# Reading a nanobody interface on a DUF4274 protein

The starting design is a nanobody (VHH) of 112 residues with no reliably predicted position on its target, a DUF4274 domain-containing protein from Planctomycetia. Every structure and outcome here reflects a computer model's view of the interface, not a laboratory measurement.

Target sequence, possibly a single domain: MAISKKRQQEIIDLATPGVPPGTPEELWNDDAALTPLIRAADRKRNSWLASQTNPKELHLFAQNWHWDGGGGKPLQKLIANSHCDAGTMLHIFWYGCAEDYYFQYNTVKEIDWEHDREIFRLLRQIERKIVSADYATANIYFDPTPFVSMRDGRDEFARQIPELMYRPIGRKPRKK

Starting binder: EVQLVESGGGLVQAGGSLRLSCVASGIYVSIRLMAWYRQPPGNERDWVATILRDRPKYADSVKGRFTVSRDNAKNTLYLQMNSLEPEDTATYYCWDADNDIWGQGTLVTVSS

Here is the predicted structure of the unmutated complex.
């Protein structure tokens, strides 16, 4: 079932961290006015991630997630949702720069900055879920090929990416 | 619809510098796997640089001379090219990996 344009925009707005979309321009530098709006937007996002049952909507959220401002915690909630498709998990793994993290780090204890720890924990959770088939569906297509750039140097990785994570997942879309 | 428009190419002497721009519409460059490729005259397209989030990667032939970056407010990808050599002569393209969309290219000619 296709997601309407209006619904797509609602999901894109949910995936936008910080100042909520549509906030009046005169408020953009007013921290006291913005703080409750940002907190309300965060609560709405977290509630939606916990209650959403449509795998395609969860995937659209993941596709539009702003990593630089949003970090890894909302995506941890997304992959914990029982309706999160394996294709969405693999999308998050590769957009999370898995090669860079696995090349540098074997364990989270090696990472100094909490932001990077959150991301590494997320990547490791996805790895475990994919490898153990801990998902209800694997229908959404994702091909890791464009994201793979360090495979020739695999022996130098601090932590090996399992072979399964390099394989496409889901059902490839028909040509339009 | 997704569109990518490159600019900033031109004629430059060896040792010179240029900054290429790729203005995107229909996507946010900040959340995409974006890349620069180049096609030397009479040759295939060669990978130059990739940026995913804030993590750039470079071909060996350009490391230390080229820098990929982006300006999220302008939805623009940049390629800063320093210490240019005649072998850098090519048409430079930006690429959005998720949609497999290319720009029209911008020509860079490096004279000796």
């Amino acid at each position: 079932m296709a997601i309407s344009k209006k619904r797509q925009q609602e999901i894109i707005d949910l995936a936008t961290p910080g100042v909520p979309p549509g906030t009046p321009e005169e408020l953009w530098n007013d921290d006291a006015a913005l703080t409750p709006l940002i907190r309300a937007a965060d609560r709405k996002r977290n509630s939606w991630l916990a209650s959403q049952t449509n795998p395609k909507e969860l995937h659209l959220f993941a596709q539009n997630w702003h990593w630089d401002g949003g970090g890894g915690k909302p995506l941890q909630k997304l992959i914990a949702n029982s309706h999160c498709d394996a294709g969405t998990m693999l999308h998050i793994f590769w957009y999370g720069c898995a090669e860079d993290y696995y090349f540098q780090y074997n364990t989270v204890k090696e990472i100094d900055w909490e932001h990077d720890r959150e991301i590494f924990r997320l990547l490791r959770q996805i790895e475990r879920k994919i490898v153990s088939a801990d998902y209800a569906t694997a229908n959404i297509y994702f091909d890791p090929t464009p994201f793979v750039s360090m495979r020739d140097g695999r022996d130098e990785f601090a932590r090996q990416i399992p072979e399964l994570m390099y394989r496409p997942i889901g059902r490839k879309p028909r040509k339009k | 619809e997704v569109q990518l428009v490159e600019s900033g190419g031109g004629l430059v002497q060896a040792g010179g510098s240029l900054r290429l721009s790729c203005v995107a519409s229909g996507i946010y460059v900040s959340i995409r796997l974006m890349a620069w490729y180049r096609q030397p005259p009479g040759n295939e397209r060669d990978w130059v640089a990739t940026i995913l989030r804030d993590r750039p990667k470079y071909a060996d032939s350009v490391k230390g001379r080229f820098t990929v970056s982006r300006d999220n407010a302008k939805n623009t990808l940049y390629l800063q090219m320093n210490s240019l050599e005649p072998e850098d002569t090519a048409t430079y393209y930006c690429w959005d990996a998720d949609n497999d969309i290319w720009g029209q290219g911008t020509l860079v000619t490096v004279s000796s």

Numbering is sequential along each chain, not by an antibody scheme. Substitutions are always in the binder, and each variant is compared with the parent sequence, the best design so far.

## Lys57Arg

Lys57, in CDR2, has no dependable contacts yet. Does Lys57Arg enhance affinity?

Prediction: No, it is comparable. Exchanging one positive side chain for another leaves the binder's placement unresolved.

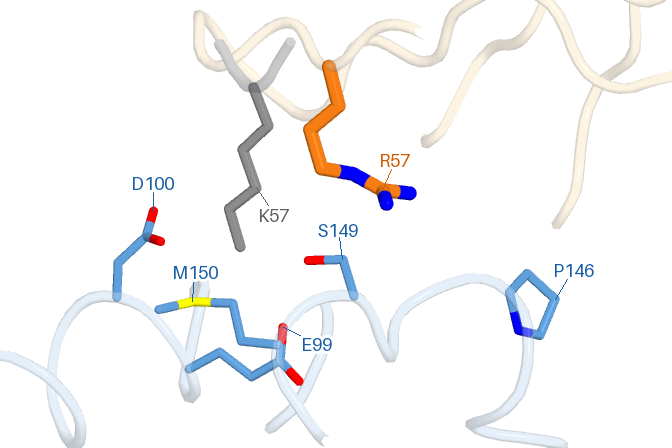
Lys57Arg near target Glu99, Asp100 and Ser149, with the old side chain gray, the new one orange and target residues blue. Dashes in these pictures mark polar contacts in a single prediction; the text goes by what most predictions agree on, which may be fewer bonds.

## Arg53Leu

Arg53, also in CDR2, has no established partner. Does Arg53Leu retain less affinity?

Prediction: Yes, it retains less. Losing the charge may matter, but neither design has contacts certain enough to tell.

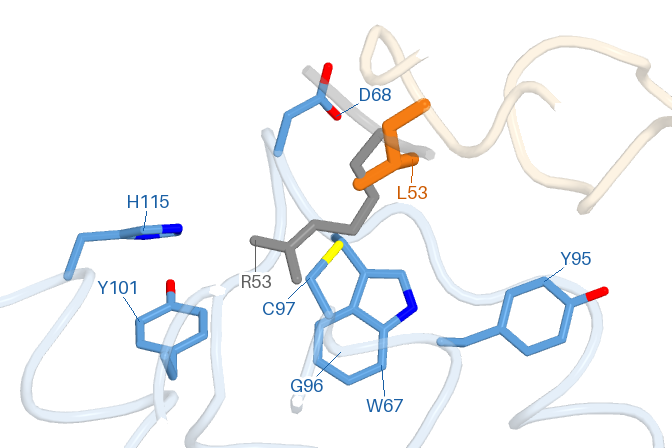
Arg53Leu near target Trp67, Asp68 and Cys97.

## Leu52Pro

The contacts of neighboring Leu52 are equally uncertain. Suppose Leu52Pro were introduced: what would happen to binding?

Prediction: It would probably weaken. The placement stays unresolved, though proline's constrained backbone might distort CDR2.

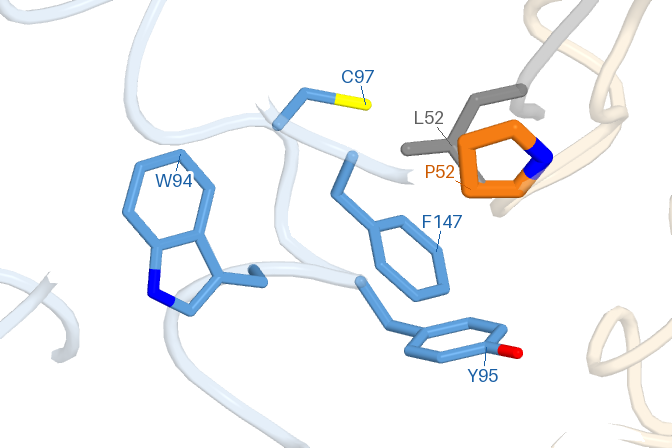
Leu52Pro near target Tyr95, Cys97 and Phe147.

## Ile31Val

Ile31, in CDR1, cannot yet be placed against the target. Does Ile31Val enhance affinity?

Prediction: No, it is comparable. Valine packs against target Asn64 and His66, and presumably resembles isoleucine too closely to make a difference.

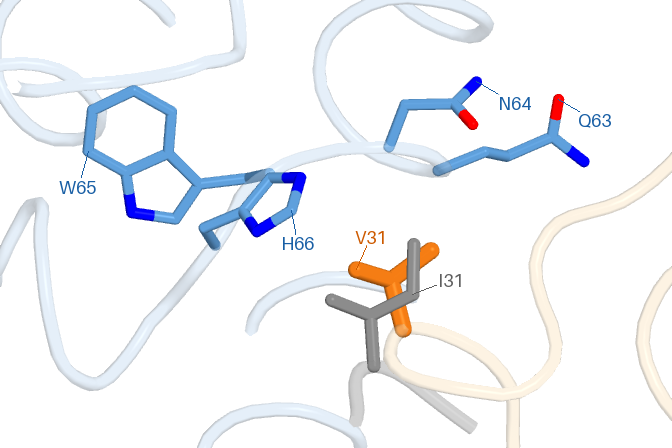
Ile31Val beside target Asn64 and His66.

## Lys57Ser

The parent sequence is still the starting design, with no clear partner for Lys57. Does Lys57Ser retain less affinity?

Prediction: No, about the same. With neither design settled on the target, the charge may have little to contribute.

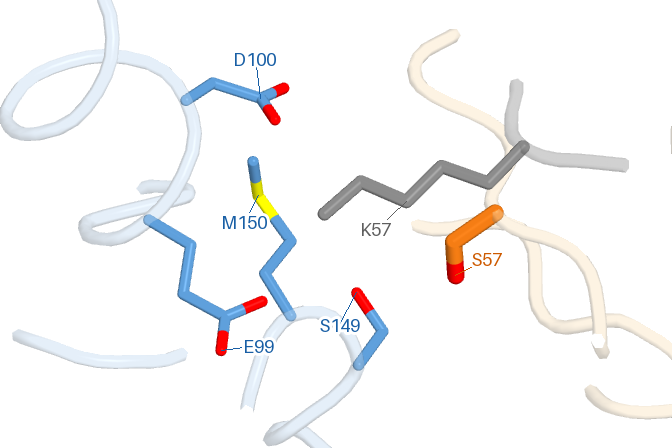
Lys57Ser near target Glu99, Asp100 and Ser149.

## Arg32Lys

Arg32, in CDR1, also lacks reliable contacts. What would Arg32Lys do to binding?

Prediction: It would likely improve, and this variant becomes the parent sequence. The binder now has a defined position, with Lys32 hydrogen-bonding to the backbone of target Gln63. Arginine can also donate such bonds, so the advantage may lie in lysine's slimmer tip.

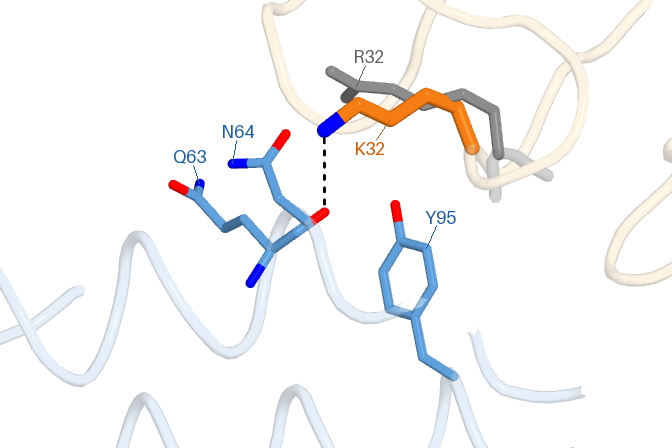
Arg32Lys beside target Gln63, Asn64 and Tyr95.

## Leu33Phe

Leu33, in CDR1, rests against target Tyr95 and Phe147. Does Leu33Phe enhance affinity?

Prediction: Yes, and the substitution is carried forward. Phenylalanine keeps those partners and reaches target Pro146. Its broad ring probably covers this patch of aromatic and proline rings more fully.

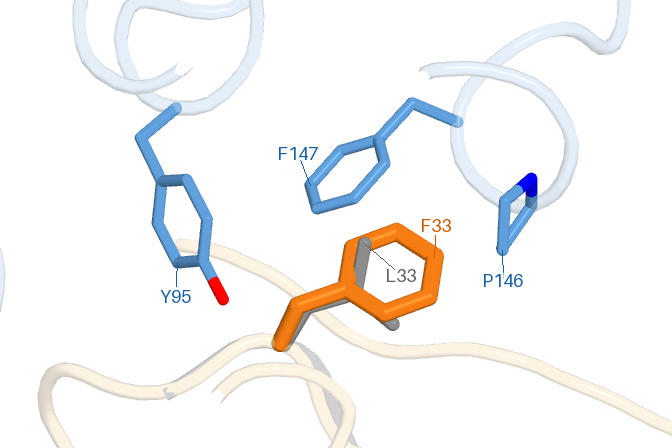
Leu33Phe beside target Tyr95, Pro146 and Phe147.

## Trp95Met

The binder's Trp95, in CDR3, packs against target Pro146. Does Trp95Met retain less affinity?

Prediction: Yes, far less. The binder loses its defined position. Tryptophan offers proline a rigid, flat face that flexible methionine probably cannot replace.

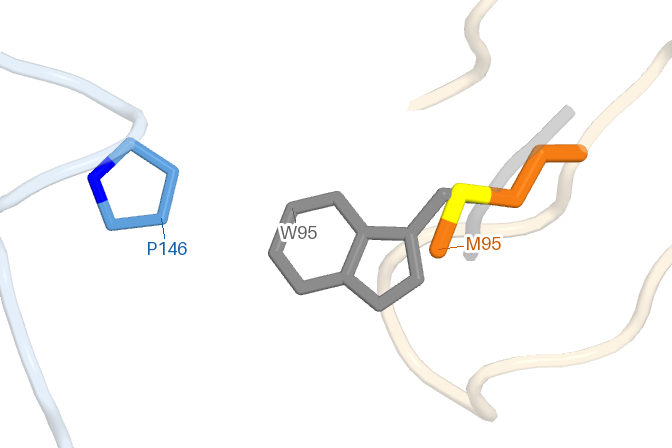
Trp95Met beside target Pro146.

## Ile31Ser

Ile31 now lies against target Asn64 and His66. Suppose Ile31Ser were introduced: how would binding respond?

Prediction: It would probably weaken sharply. No dependable placement remains. Valine was tolerated in the starting design, which suggests a need for branched, nonpolar bulk that serine lacks.

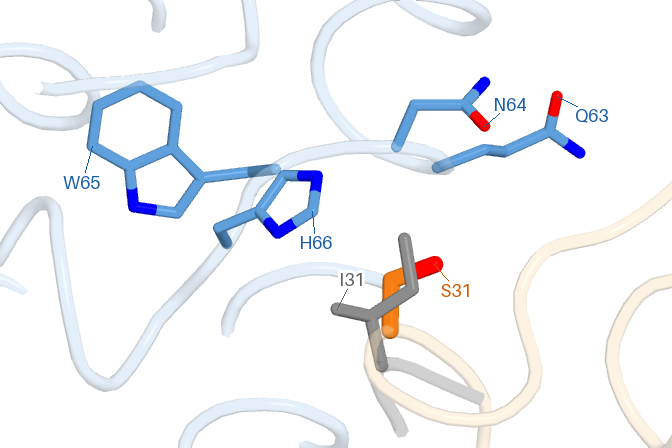
Ile31Ser beside target Asn64 and His66.

## Lys57Thr

Lys57 now forms salt bridges with target Glu99 and Asp100 and a hydrogen bond to Ser149. Does Lys57Thr enhance affinity?

Prediction: No, it is greatly diminished. Threonine merely packs against Ser149, and binder Arg53 shifts its hydrogen bond from the backbone of target Gly96 to that of Tyr95. The lost salt bridges are the likely cost. Serine may have been harmless earlier because that binder had no settled position to lose.

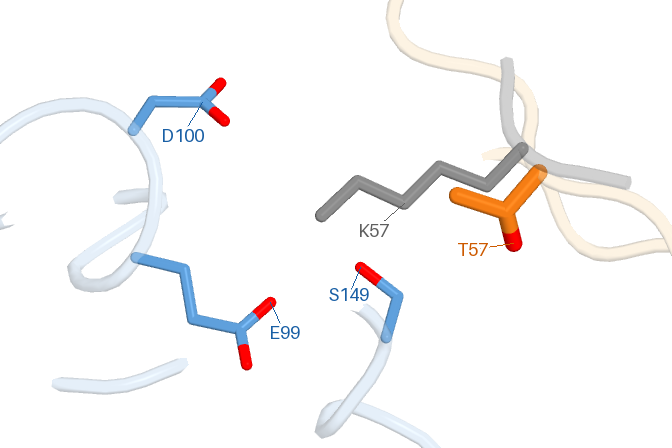
Lys57Thr beside target Glu99, Asp100 and Ser149.

## Leu52Phe

Leu52 sits against target Tyr95, Cys97 and Phe147. Does Leu52Phe retain less affinity?

Prediction: Yes, far less. The binder's position becomes uncertain. Although a ring helps at position 33, the space here may be too tight for one.

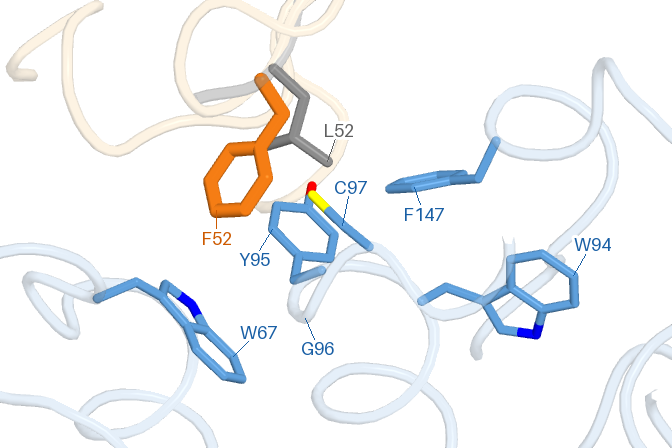
Leu52Phe beside target Tyr95, Cys97 and Phe147.

## Phe33Leu + Leu52Phe

Phe33 and Leu52 both touch target Tyr95 and Phe147, with Phe33 also meeting Pro146 and Leu52 meeting Cys97. What would exchanging the two side chains do to binding?

Prediction: It would probably weaken greatly. Again there is no reliable placement. Leu52Phe is severely damaging alone, and a smaller residue at position 33 does not rescue it, suggesting that each site needs its own shape.

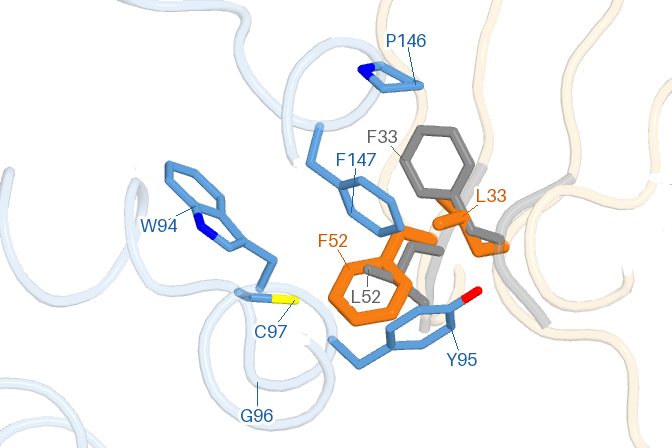
Phe33Leu + Leu52Phe laid onto the parent sequence's pose, near target Tyr95, Cys97, Pro146 and Phe147.

## Phe33Val

Phe33 spans target Tyr95, Pro146 and Phe147. Does Phe33Val enhance affinity?

Prediction: No, it is much diminished. The binder no longer settles on the target. With phenylalanine also ahead of leucine, reach and surface area seem to matter here, and valine offers the least.

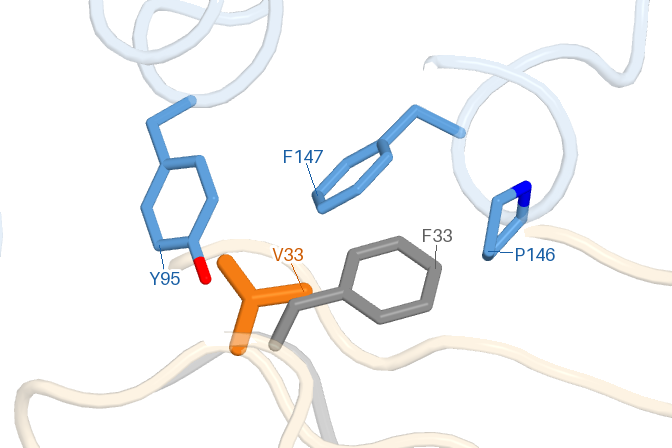
Phe33Val beside target Tyr95, Pro146 and Phe147.

## Arg53Leu with Lys32 and Phe33 in place

Arg53 now packs against target Trp67 and Cys97, forms a salt bridge with Asp68 and hydrogen-bonds to the Gly96 backbone. Does Arg53Leu retain less affinity in this setting?

Prediction: Yes, far less. The defined position is lost. Leucine can make neither the salt bridge nor the hydrogen bond, which plausibly explains why it fares poorly in both backgrounds.

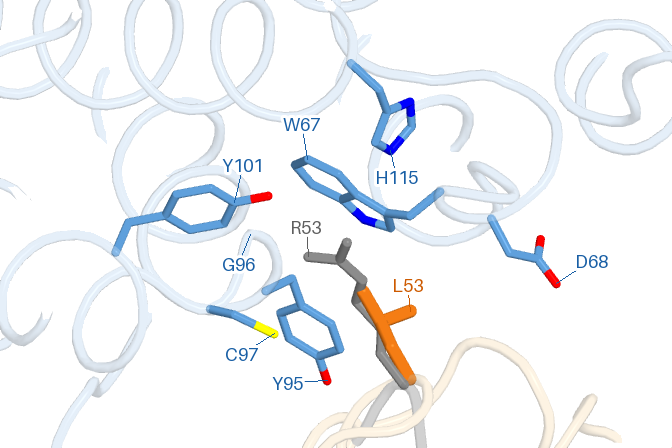
Arg53Leu beside target Trp67, Asp68, Gly96 and Cys97.

## Ala97Tyr

The binder's Ala97, in CDR3, only grazes target Tyr95. Suppose Ala97Tyr were introduced: what would happen to binding?

Prediction: It would likely improve, making this the new parent sequence. Tyrosine packs against target Phe142, Pro146 and Phe147 and hydrogen-bonds to the Asp143 backbone. It appears to use surface that alanine cannot reach.

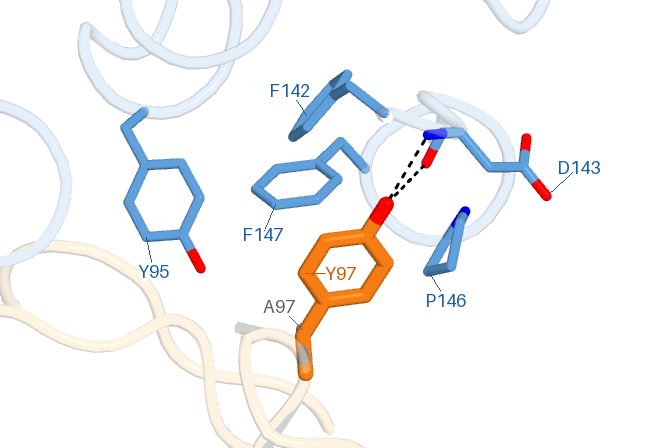
Ala97Tyr beside target Phe142, Asp143, Pro146 and Phe147.

## Met34Leu + Tyr97Glu

Met34, in CDR1, makes no lasting target contact, while Tyr97 meets target Phe142, Asp143, Pro146 and Phe147. Does Met34Leu + Tyr97Glu enhance affinity?

Prediction: Yes, and both substitutions are kept. Leu34 likewise has no steady partner. Glu97 hydrogen-bonds to target Tyr95 and packs against Phe147, while binder Asp98 moves its hydrogen bond from target Tyr95 to Gln63. The rearranged bonds may help, or leucine may support the loop from within, but neither substitution is tested alone.

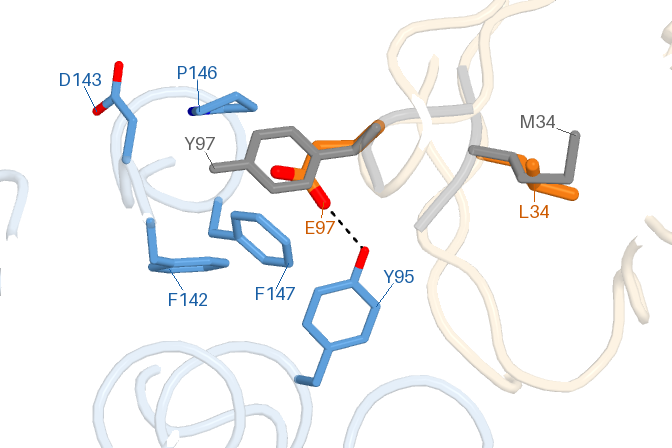
Tyr97Glu, from Met34Leu + Tyr97Glu, near target Tyr95, Phe142 and Phe147.

## Lys57Thr with Leu34 and Glu97 in place

Lys57 still engages target Glu99, Asp100 and Ser149. Does Lys57Thr retain less affinity in this parent sequence?

Prediction: Yes, it retains less, though the drop is smaller than before. Threonine again only packs against Ser149, and the improved interface apparently cannot make up for the missing salt bridges.

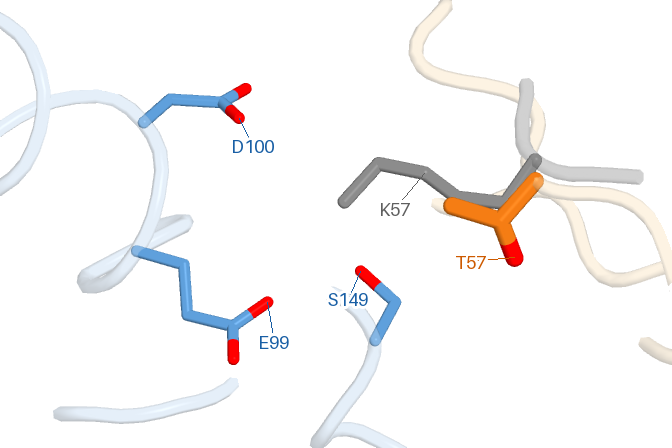
Lys57Thr beside target Glu99, Asp100 and Ser149.

## The resulting design

The best design carries Arg32Lys + Leu33Phe + Met34Leu + Ala97Glu. It is predicted to bind far better than the starting design, through a confidently modelled interface.

Its sequence: EVQLVESGGGLVQAGGSLRLSCVASGIYVSIKFLAWYRQPPGNERDWVATILRDRPKYADSVKGRFTVSRDNAKNTLYLQMNSLEPEDTATYYCWDEDNDIWGQGTLVTVSS

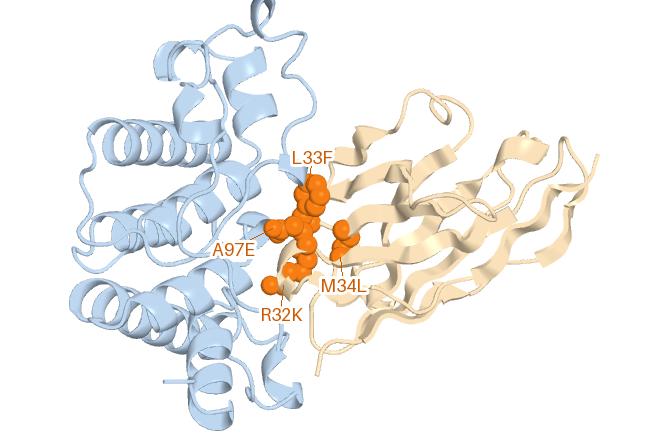
The whole complex, with the target pale blue, the binder pale orange and side chains that differ from the start as orange spheres.

## What this target wants from a binder

The predictions favor closely fitted nonpolar side chains over target Tyr95, Pro146 and Phe147: phenylalanine at binder position 33, leucine at 52 and tryptophan at 95. They disfavor smaller residues at 33, phenylalanine or proline at 52 and methionine at 95.

Toward the target's acidic residues, they favor positive charge in CDR2, with Arg53 facing Asp68 and Lys57 facing Glu99 and Asp100. Neutral replacements at either position are best avoided once the binder has a defined position. Binder Arg55 also pairs with target Asp100, while binder Asp54 sits near the like charge of target Asp68, but neither is tested.

Along target Gln63, Asn64 and His66, the predictions favor a branched nonpolar residue over serine at 31 and lysine over arginine at 32. The binder's untested Tyr28 and Asp98 add contacts with His66 and Gln63, respectively. At binder position 97, they favor a side chain long enough to pack against target Phe147 and form a hydrogen bond nearby: tyrosine or, better still when accompanied by Leu34, glutamate.